# Designing a nanobody against ribosomal protein uL23

The target is archaeal large ribosomal subunit protein uL23: MSSESQVLLYPIHTEKAINYIEKYNTLIFAVSRTATKQQIREEFERKFGAKVEKVRTLITMRGEKRALIKLSPESSAEEIATRLGLL

The starting nanobody, numbered sequentially rather than by an antibody scheme: QVQLVETGGGLVQAGGSLRLSCVASGGTDRIIEMGWFRQAPGKERDFVAGIFWKVGWTYYQDSVKGRFTISRDNAKNTVYLQMNSLKPEDTAVYYCKAAVRPPGSRTGTYDVWGRGTLVTVSS

Backbone model:
């Protein structure tokens, strides 16, 4: 599989990540190290049919790239998380 | 309490294949995801592959993509790791892990580990 076809790697379900769903309408994903914020937004919107307000990225201490994907008010992170089995 | 039992390890020549199985029991309705990790002698335990239980979303360490496939059989509460094109550097003890949400917890999780199964890939 080409590296550009797999931008969203997997959802994060730590206690912090679940709290972000509830408090900030935000999902946290591990993403490809080379993924840009625009690629993350586009792939997320395509995969879940949701509207993204903002994407932030960070690199963890172990070198994993993560994205915090805040959804617009008309989209629900909680509904997506339920569909994924995180809740 | 969730319990995990791995089977399928053994000795195989480079280029060969093995299929590992991990059977989960006890409270399996609370499993969020399962995965495989491995630990080579003198090294830390490293992630290999994971699968989200409800939706079947899979993900892999780069070094095994295209060679290993994680899958599940919900009826048997079992996760598999099909390992193809094995290399000597794949030699390790392979551990199954489950991430579980305890009863009554909205946000908490805890990890359950199996005992491990040894895979030896000879050159």
């Amino acid at each position: 599989m080409s590296s550009e076809s797999q931008v969203l790697l997997y959802p994060i379900h730590t206690e912090k990540a679940i709290n972000y769903i509830e408090k900030y309408n935000t999902l946290i994903f591990a993403v490809s190290r080379t993924a840009t914020k625009q690629q993350i937004r586009e792939e997320f919107e395509r995969k879940f049919g949701a509207k993204v307000e903002k994407v932030r990225t960070l690199i963890t201490m172990r070198g994993e790239k993560r994205a915090l994907i805040k959804l617009s008010p008309e989209s629900s992170a909680e509904e997506i998380a339920t569909r994924l089995g995180l809740l | 309490q969730v319990q995990l039992v791995e089977t399928g390890g053994g000795l195989v020549q480079a280029g060969g294949s093995l299929r590992l199985s991990c059977v989960a029991s006890g409270g399996t309705d609370r499993i969020i995801e399962m995965g495989w990790f491995r630990q080579a002698p003198g090294k830390e335990r490293d992630f290999v592959a994971g699968i989200f239980w409800k939706v079947g979303w899979t993900y892999y360490q780069d070094s095994v993509k295209g060679r290993f496939t994680i899958s599940r059989d919900n009826a048997k509460n079992t996760v598999y790791l099909q390992m193809n094109s094995l290399k000597p550097e794949d030699t390790a003890v392979y551990y199954c892990k489950a991430a579980v949400r305890p009863p009554g917890s909205r946000t908490g999780t805890y990890d359950v580990w199996g005992r491990g199964t040894l895979v030896t890939v000879s050159s």

The structures and binding effects described here, however plausible, are computed rather than measured.

## 1. I32M/R106S

Binder Ile32, in CDR1, rests against target His13, while Arg106, in CDR3, forms salt bridges with target Glu22 and Glu78. What happens when they become methionine and serine?

Prediction: Predicted binding is greatly reduced, and no reliable complex emerges. Serine cannot supply those salt bridges, a plausible cause, though methionine may contribute.

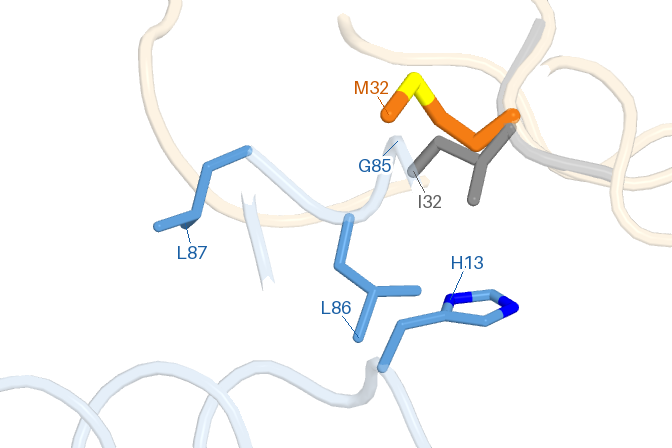
I32M overlaid on the earlier pose, with the old side chain gray, the new one orange, and target His13, Gly85, Leu86 and Leu87 blue. Only one of the repeated predictions is pictured each time, with dashes for its possible hydrogen bonds; some don't hold up in repeat predictions, and the text doesn't count them.

## 2. A99E

Binder Ala99, in CDR3, only grazes target His13. How does glutamate fare here?

Prediction: The replacement is computed to be highly unfavorable, leaving the binder's placement uncertain. A charge here may lose contact with water without adequate compensation.

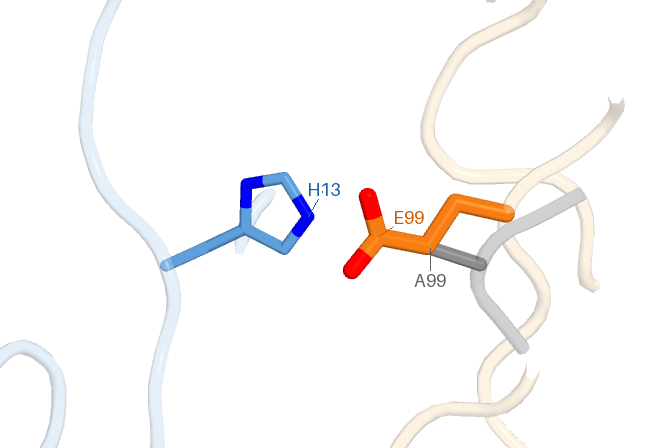
A99E beside target His13.

## 3. K54Y/Y59I

In the binder's CDR2, Lys54 hydrogen-bonds to the backbone of target Thr82 and touches Gly85, while binder Tyr59 meets target Tyr10. What do tyrosine and isoleucine do in their places?

Prediction: Predicted binding is much weaker, with no dependable arrangement. Losing either the lysine's hydrogen bond or the contact between aromatic rings could be responsible.

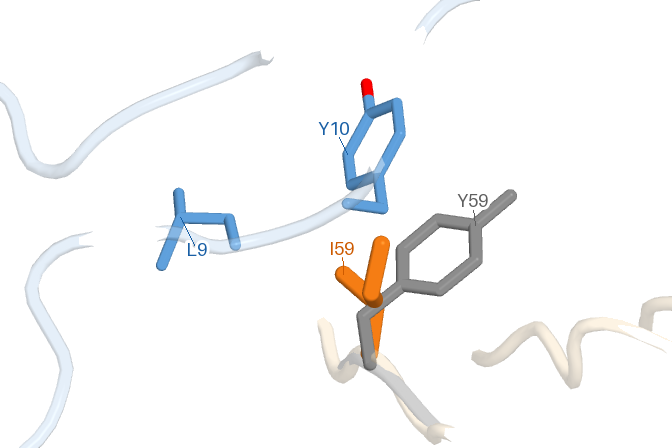
Y59I overlaid on the earlier pose, near target Leu9 and Tyr10.

## 4. F52Y/W57R

Also in CDR2, Phe52 contacts target Pro11, His13 and Leu86. Binder Trp57 lies among target Leu8, Leu9, Tyr10, Pro11, Phe29, Lys47, Phe48 and Leu84, hydrogen-bonding to the Leu9 backbone. What follows from tyrosine at 52 and arginine at 57?

Prediction: The pair is computed to be very unfavorable and yields no trustworthy complex. Arginine probably suits this largely hydrophobic pocket poorly, although its effect cannot be separated from that of tyrosine's hydroxyl.

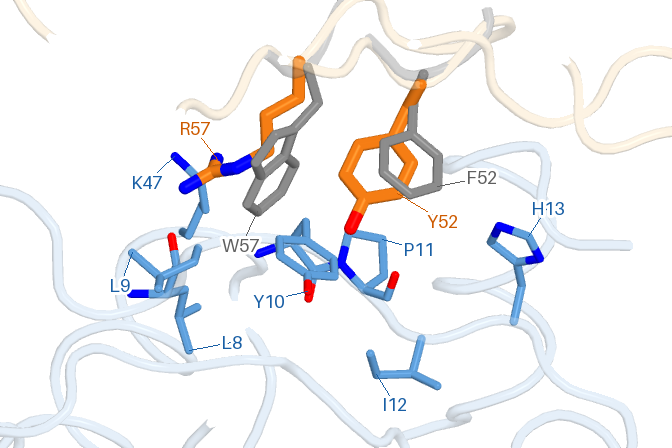
F52Y/W57R overlaid on the earlier pose, with target Leu8 through His13 and Lys47.

## 5. E33L/W57L

Binder Glu33, in CDR1, touches and hydrogen-bonds to target His13, and binder Trp57 occupies the hydrophobic pocket. What if both become leucine?

Prediction: Predicted binding is sharply reduced, without a settled pose. Leucine's side chain cannot hydrogen-bond and fills less space than tryptophan's, so both sites may suffer.

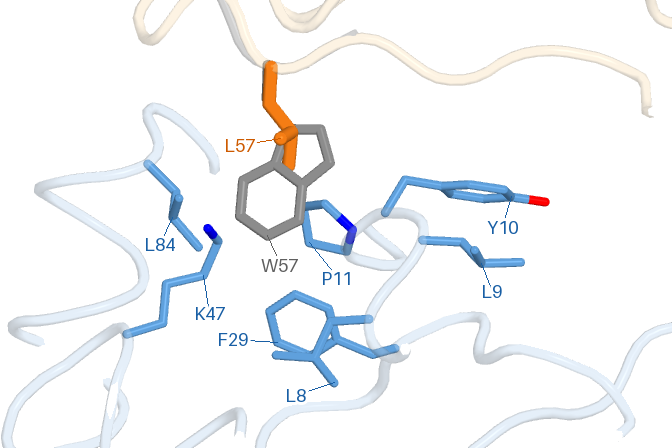
W57L overlaid on the earlier pose, among target residues including Leu9, Pro11, Phe29 and Leu84.

## 6. A99R

Return to binder Ala99, at the edge of target His13. Does a positive charge behave differently from a negative one?

Prediction: Arginine also gives much weaker predicted binding and no reliable placement. Together, the two variants suggest that long, charged side chains fit poorly here.

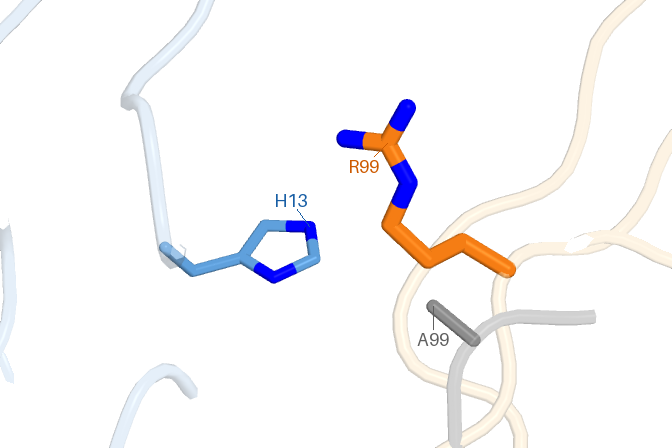
A99R beside target His13.

## 7. F52W/T107Y

Binder Phe52 sits against target Pro11, His13 and Leu86, and Thr107, in CDR3, against target Glu15 and Ile18. What do larger, aromatic residues bring?

Prediction: They are computed to be strongly unfavorable, and the complex is unresolved. Crowding at either site is a possible explanation.

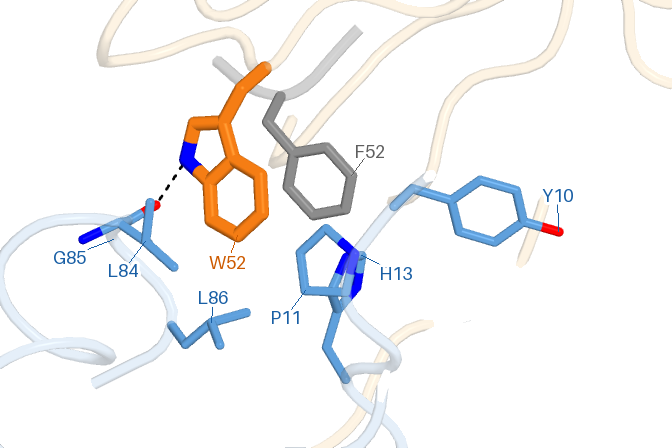
F52W with target residues including Pro11, His13 and Leu86.

## 8. R101V

Binder Arg101, in CDR3, hydrogen-bonds to the backbone of target Leu86. How does valine compare?

Prediction: Predicted binding is far weaker, with no credible pose. Valine is short and its side chain has no donor, so this single replacement suggests that the hydrogen bond matters.

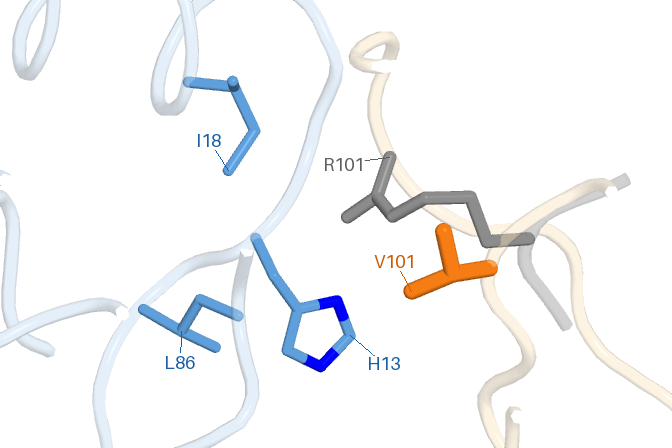
R101V with target His13, Ile18 and Leu86.

## 9. E33A

Binder Glu33 hydrogen-bonds to target His13. What happens when it alone becomes alanine?

Prediction: Predicted binding is greatly reduced, and the binder cannot be placed with confidence. The carboxylate appears to be an important partner for the histidine, consistent with the variant containing E33L.

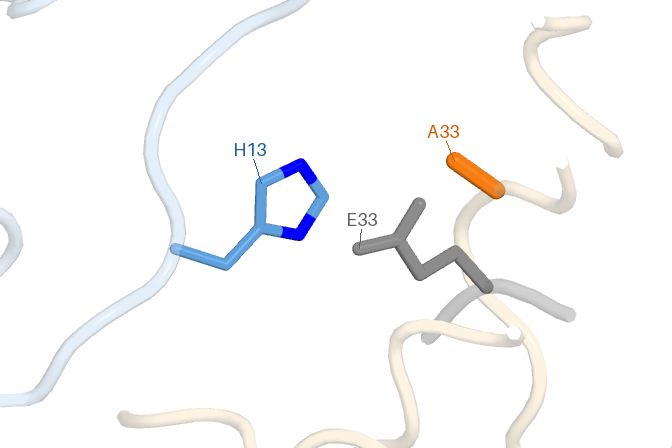
E33A beside target His13.

## 10. F52I/R101Y

Binder Phe52 and Arg101 both reach target Leu86, through nonpolar contact and a backbone hydrogen bond respectively. How do isoleucine and tyrosine serve?

Prediction: This combination is computed to be very unfavorable, giving no dependable structure. Isoleucine lacks the flat ring and tyrosine may not reproduce arginine's bond; either could account for the result.

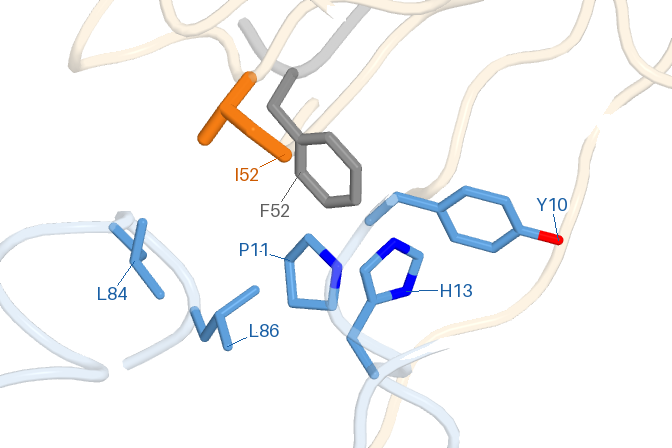
F52I with target Tyr10, Pro11, His13, Leu84 and Leu86.

## 11. Y59N

Binder Tyr59 leans against target Tyr10. What does the smaller, polar asparagine do?

Prediction: Predicted binding is much weaker, and the pose is uncertain. The target's tyrosine probably favors a broad ring as its neighbor.

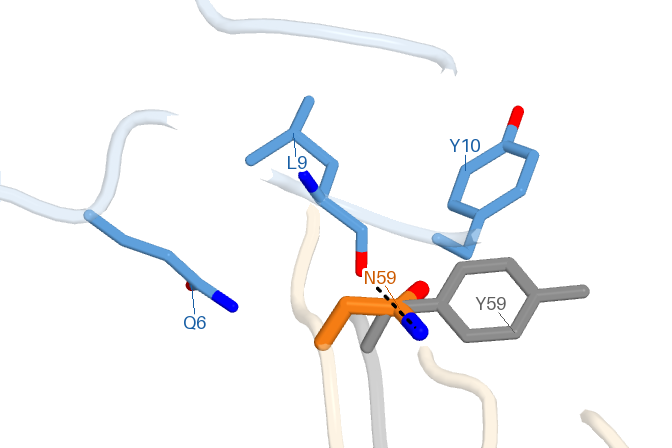
Y59N near target Gln6, Leu9 and Tyr10.

## 12. G108K

Binder Gly108, in CDR3, has no lasting contact with the target. What comes of introducing lysine?

Prediction: Predicted binding is improved, and this becomes the best design so far. Lys108 lies against target Glu15, while binder Arg106 loses its close packing with target Glu22 but keeps its salt bridges. Added contact and a positive charge near an acidic patch may explain the gain, although no salt bridge to Glu15 appears.

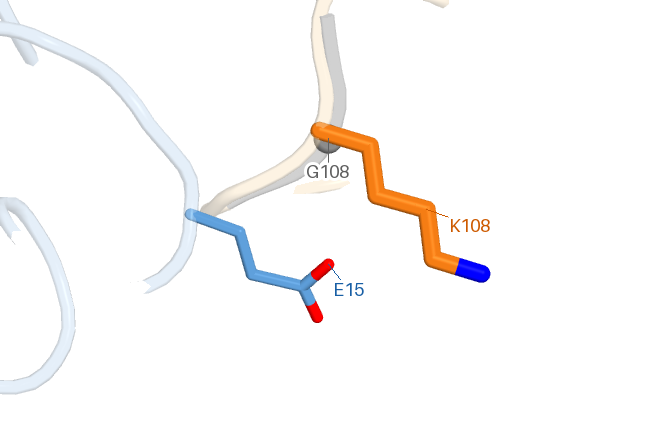
G108K beside target Glu15.

## 13. T58L/T109L

With G108K carried forward, binder Thr58 (CDR2) just brushes target Leu9, and binder Thr109 (CDR3) just brushes target His13. What if both become leucine?

Prediction: Predicted binding is greatly reduced. Leu109 gains contact with target His13, but Leu58 finds no steady partner. Binder Ile32 loses its contact with target His13, binder Lys54 its bond to target Thr82, and binder Lys108 its contact with target Glu15. The added bulk may shift the loops.

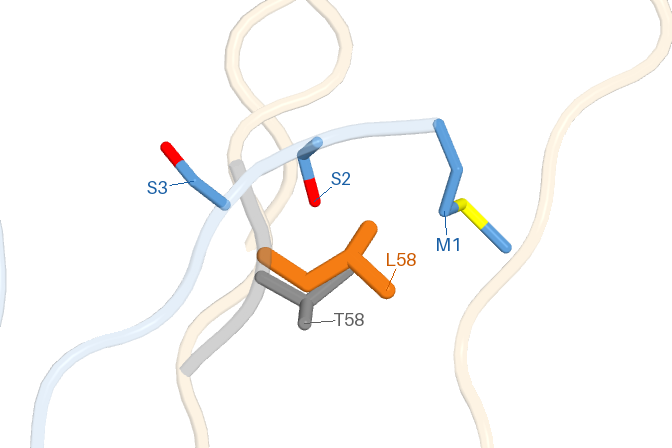
T58L with target Met1, Ser2 and Ser3.

## 14. A99I/T109S

In the G108K design, binder Ala99 and Thr109 both skim target His13. What is the effect of isoleucine at 99 and serine at 109?

Prediction: Predicted binding is stronger, and both replacements join G108K in the best design so far. Ile99 now rests against target His13, while Ser109 makes no steady contact. An uncharged, branched side chain may fill space where glutamate and arginine are poorly tolerated, though neither replacement is tested alone.

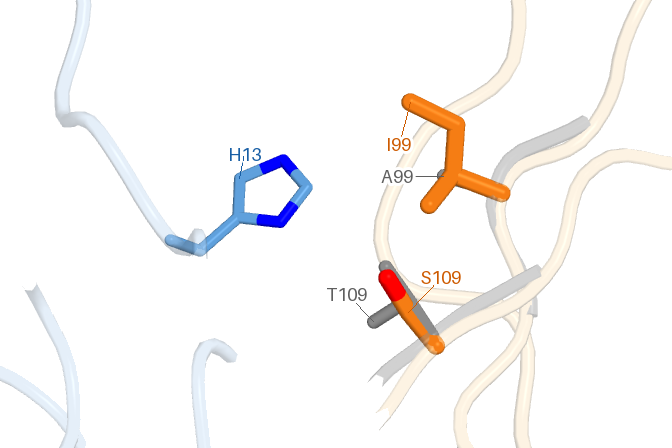
A99I/T109S around target His13.

## 15. Y59F/T107I

Binder Tyr59 touches target Tyr10, and binder Thr107 touches target Glu15 and Ile18. How do phenylalanine and isoleucine, both without hydroxyls, compare?

Prediction: The pair is computed to be unfavorable, though less severely than the earlier losses. Both new residues keep the same partners, but binder Phe52 loses a contact with target Tyr10 that is present in the best design so far. The contacts do not reveal which replacement is responsible.

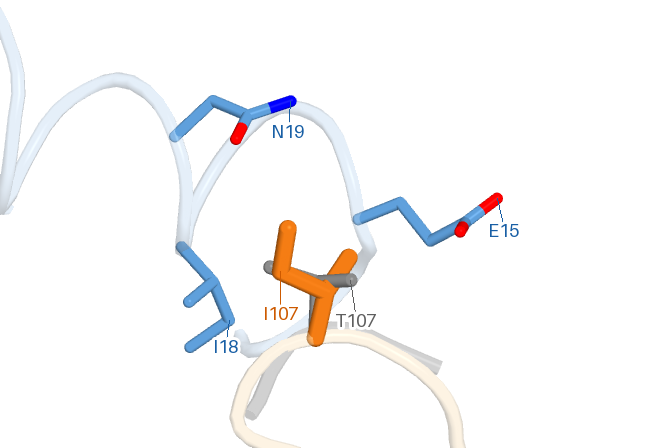
T107I with target Glu15, Ile18 and Asn19.

## 16. Y59L

Consider binder Tyr59 alone, beside target Tyr10. What does leucine, hydrophobic but not aromatic, do here?

Prediction: Predicted binding is far weaker. Leu59 still touches target Tyr10, and binder Lys108 even gains a salt bridge with target Glu15. However, binder Ile32 parts from target Leu86, and binder Glu33 fits less closely against target His13. Tyrosine may help seat the whole binder, which would fit the losses in every variant that replaces it.

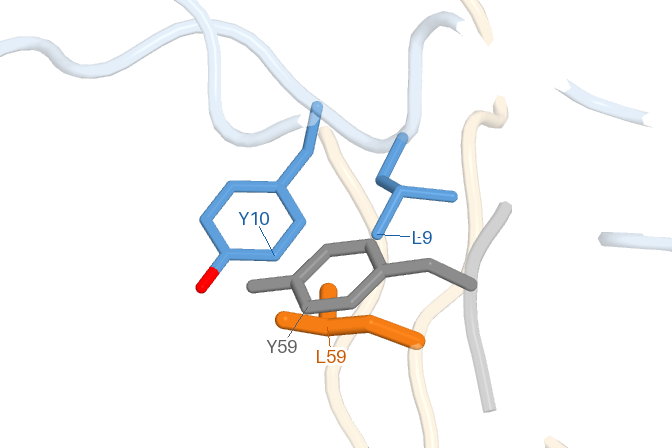
Y59L near target Leu9 and Tyr10.

## 17. I32R/R106F

Binder Ile32 now contacts target His13 and Leu86, while binder Arg106 pairs with target Glu22 and Glu78. What if the first becomes charged and the second aromatic?

Prediction: The variant is computed to be highly unfavorable, with no reliable pose. Lost salt bridges may be the cause, as proposed for R106S, but both variants also change Ile32.

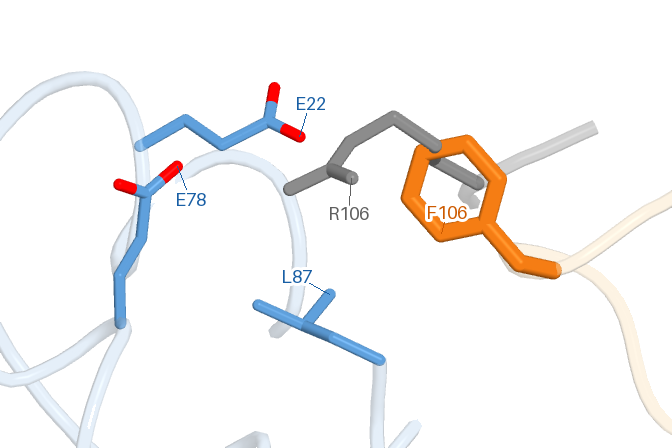
R106F with target Glu22, Glu78 and Leu87.

## 18. W57L/I99R

Binder Trp57 fills the pocket around target Phe29, and binder Ile99 meets target His13. How do leucine and arginine fare in this background?

Prediction: Predicted binding is sharply reduced, and no convincing complex forms. An underfilled pocket and a poorly accommodated charge are both plausible, given variants 5 and 6.

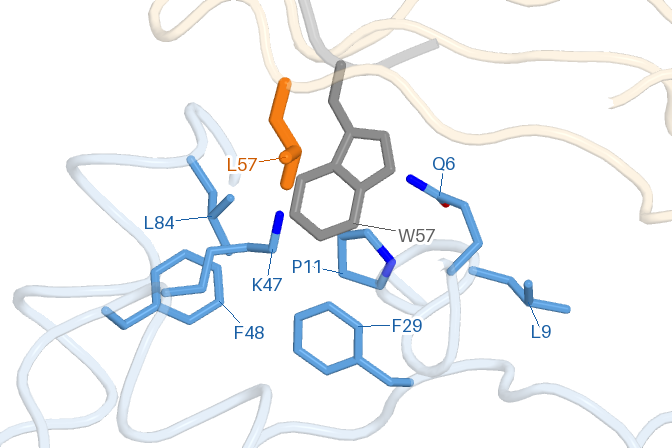
W57L among target residues including Pro11, Phe29, Phe48 and Leu84.

## 19. F52H/R106H

Binder Phe52 touches target Tyr10, Pro11, His13 and Leu86, and binder Arg106 bridges target Glu22 and Glu78. What does histidine do at both positions?

Prediction: Predicted binding is much weaker, with the arrangement left uncertain. Histidine is more polar than phenylalanine, shorter than arginine and usually neutral, so it may serve neither role.

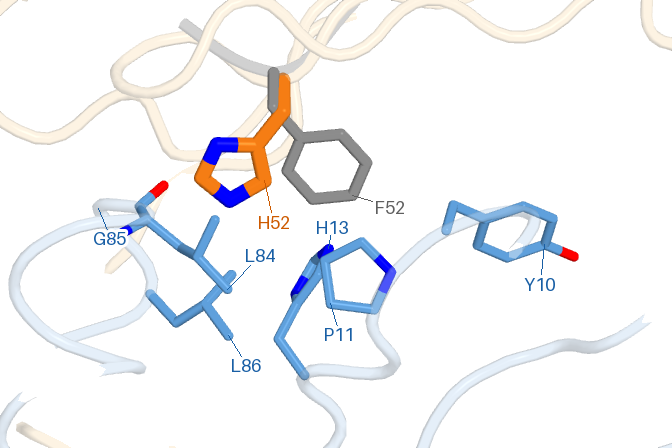
F52H overlaid on the earlier pose, with target residues including Tyr10, Pro11, His13 and Leu86.

## What this target wants from a binder

The best design overall is variant 14, carrying A99I/G108K/T109S, with much stronger predicted binding than the start: QVQLVETGGGLVQAGGSLRLSCVASGGTDRIIEMGWFRQAPGKERDFVAGIFWKVGWTYYQDSVKGRFTISRDNAKNTVYLQMNSLKPEDTAVYYCKAIVRPPGSRTKSYDVWGRGTLVTVSS

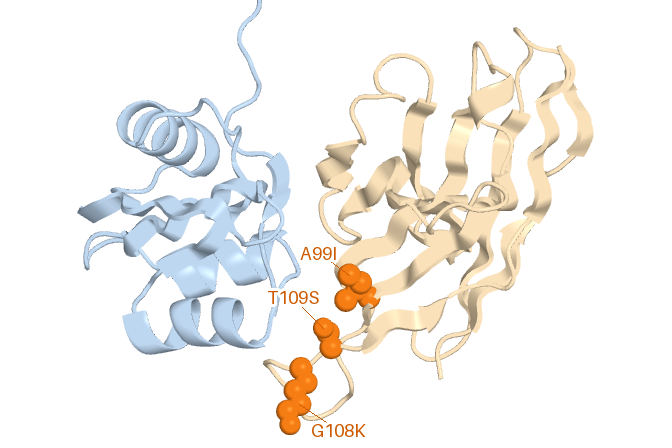
The whole final complex, with the target pale blue, the binder pale orange and the A99I/G108K/T109S side chains as orange spheres.

The predictions favor an aromatic core in the binder's CDR2: Trp57 in the target's hydrophobic pocket, Phe52 between target Pro11, His13 and Leu86, and Tyr59 against target Tyr10. Of these, only Tyr59 is tested alone. Nearby, binder Val55 touches target Leu84, and binder Lys54 bonds to the backbone of target Thr82.

Around target His13, they favor a hydrogen-bonding glutamate at binder position 33, accompanied by nonpolar Ile32 and Ile99. Further along CDR3, they favor long, positive side chains: Arg101 for the backbone of target Leu86, Arg106 for target Glu22 and Glu78, and Lys108 beside target Glu15.

The predictions argue against charge at binder position 99 and against shortening Glu33, Tyr59 or Arg101. Paired replacements also caution against altering Ile32, Phe52, Trp57 or Arg106, or adding bulk at 58, 107 and 109. A new contact is most promising when the rest of the modelled interface stays seated.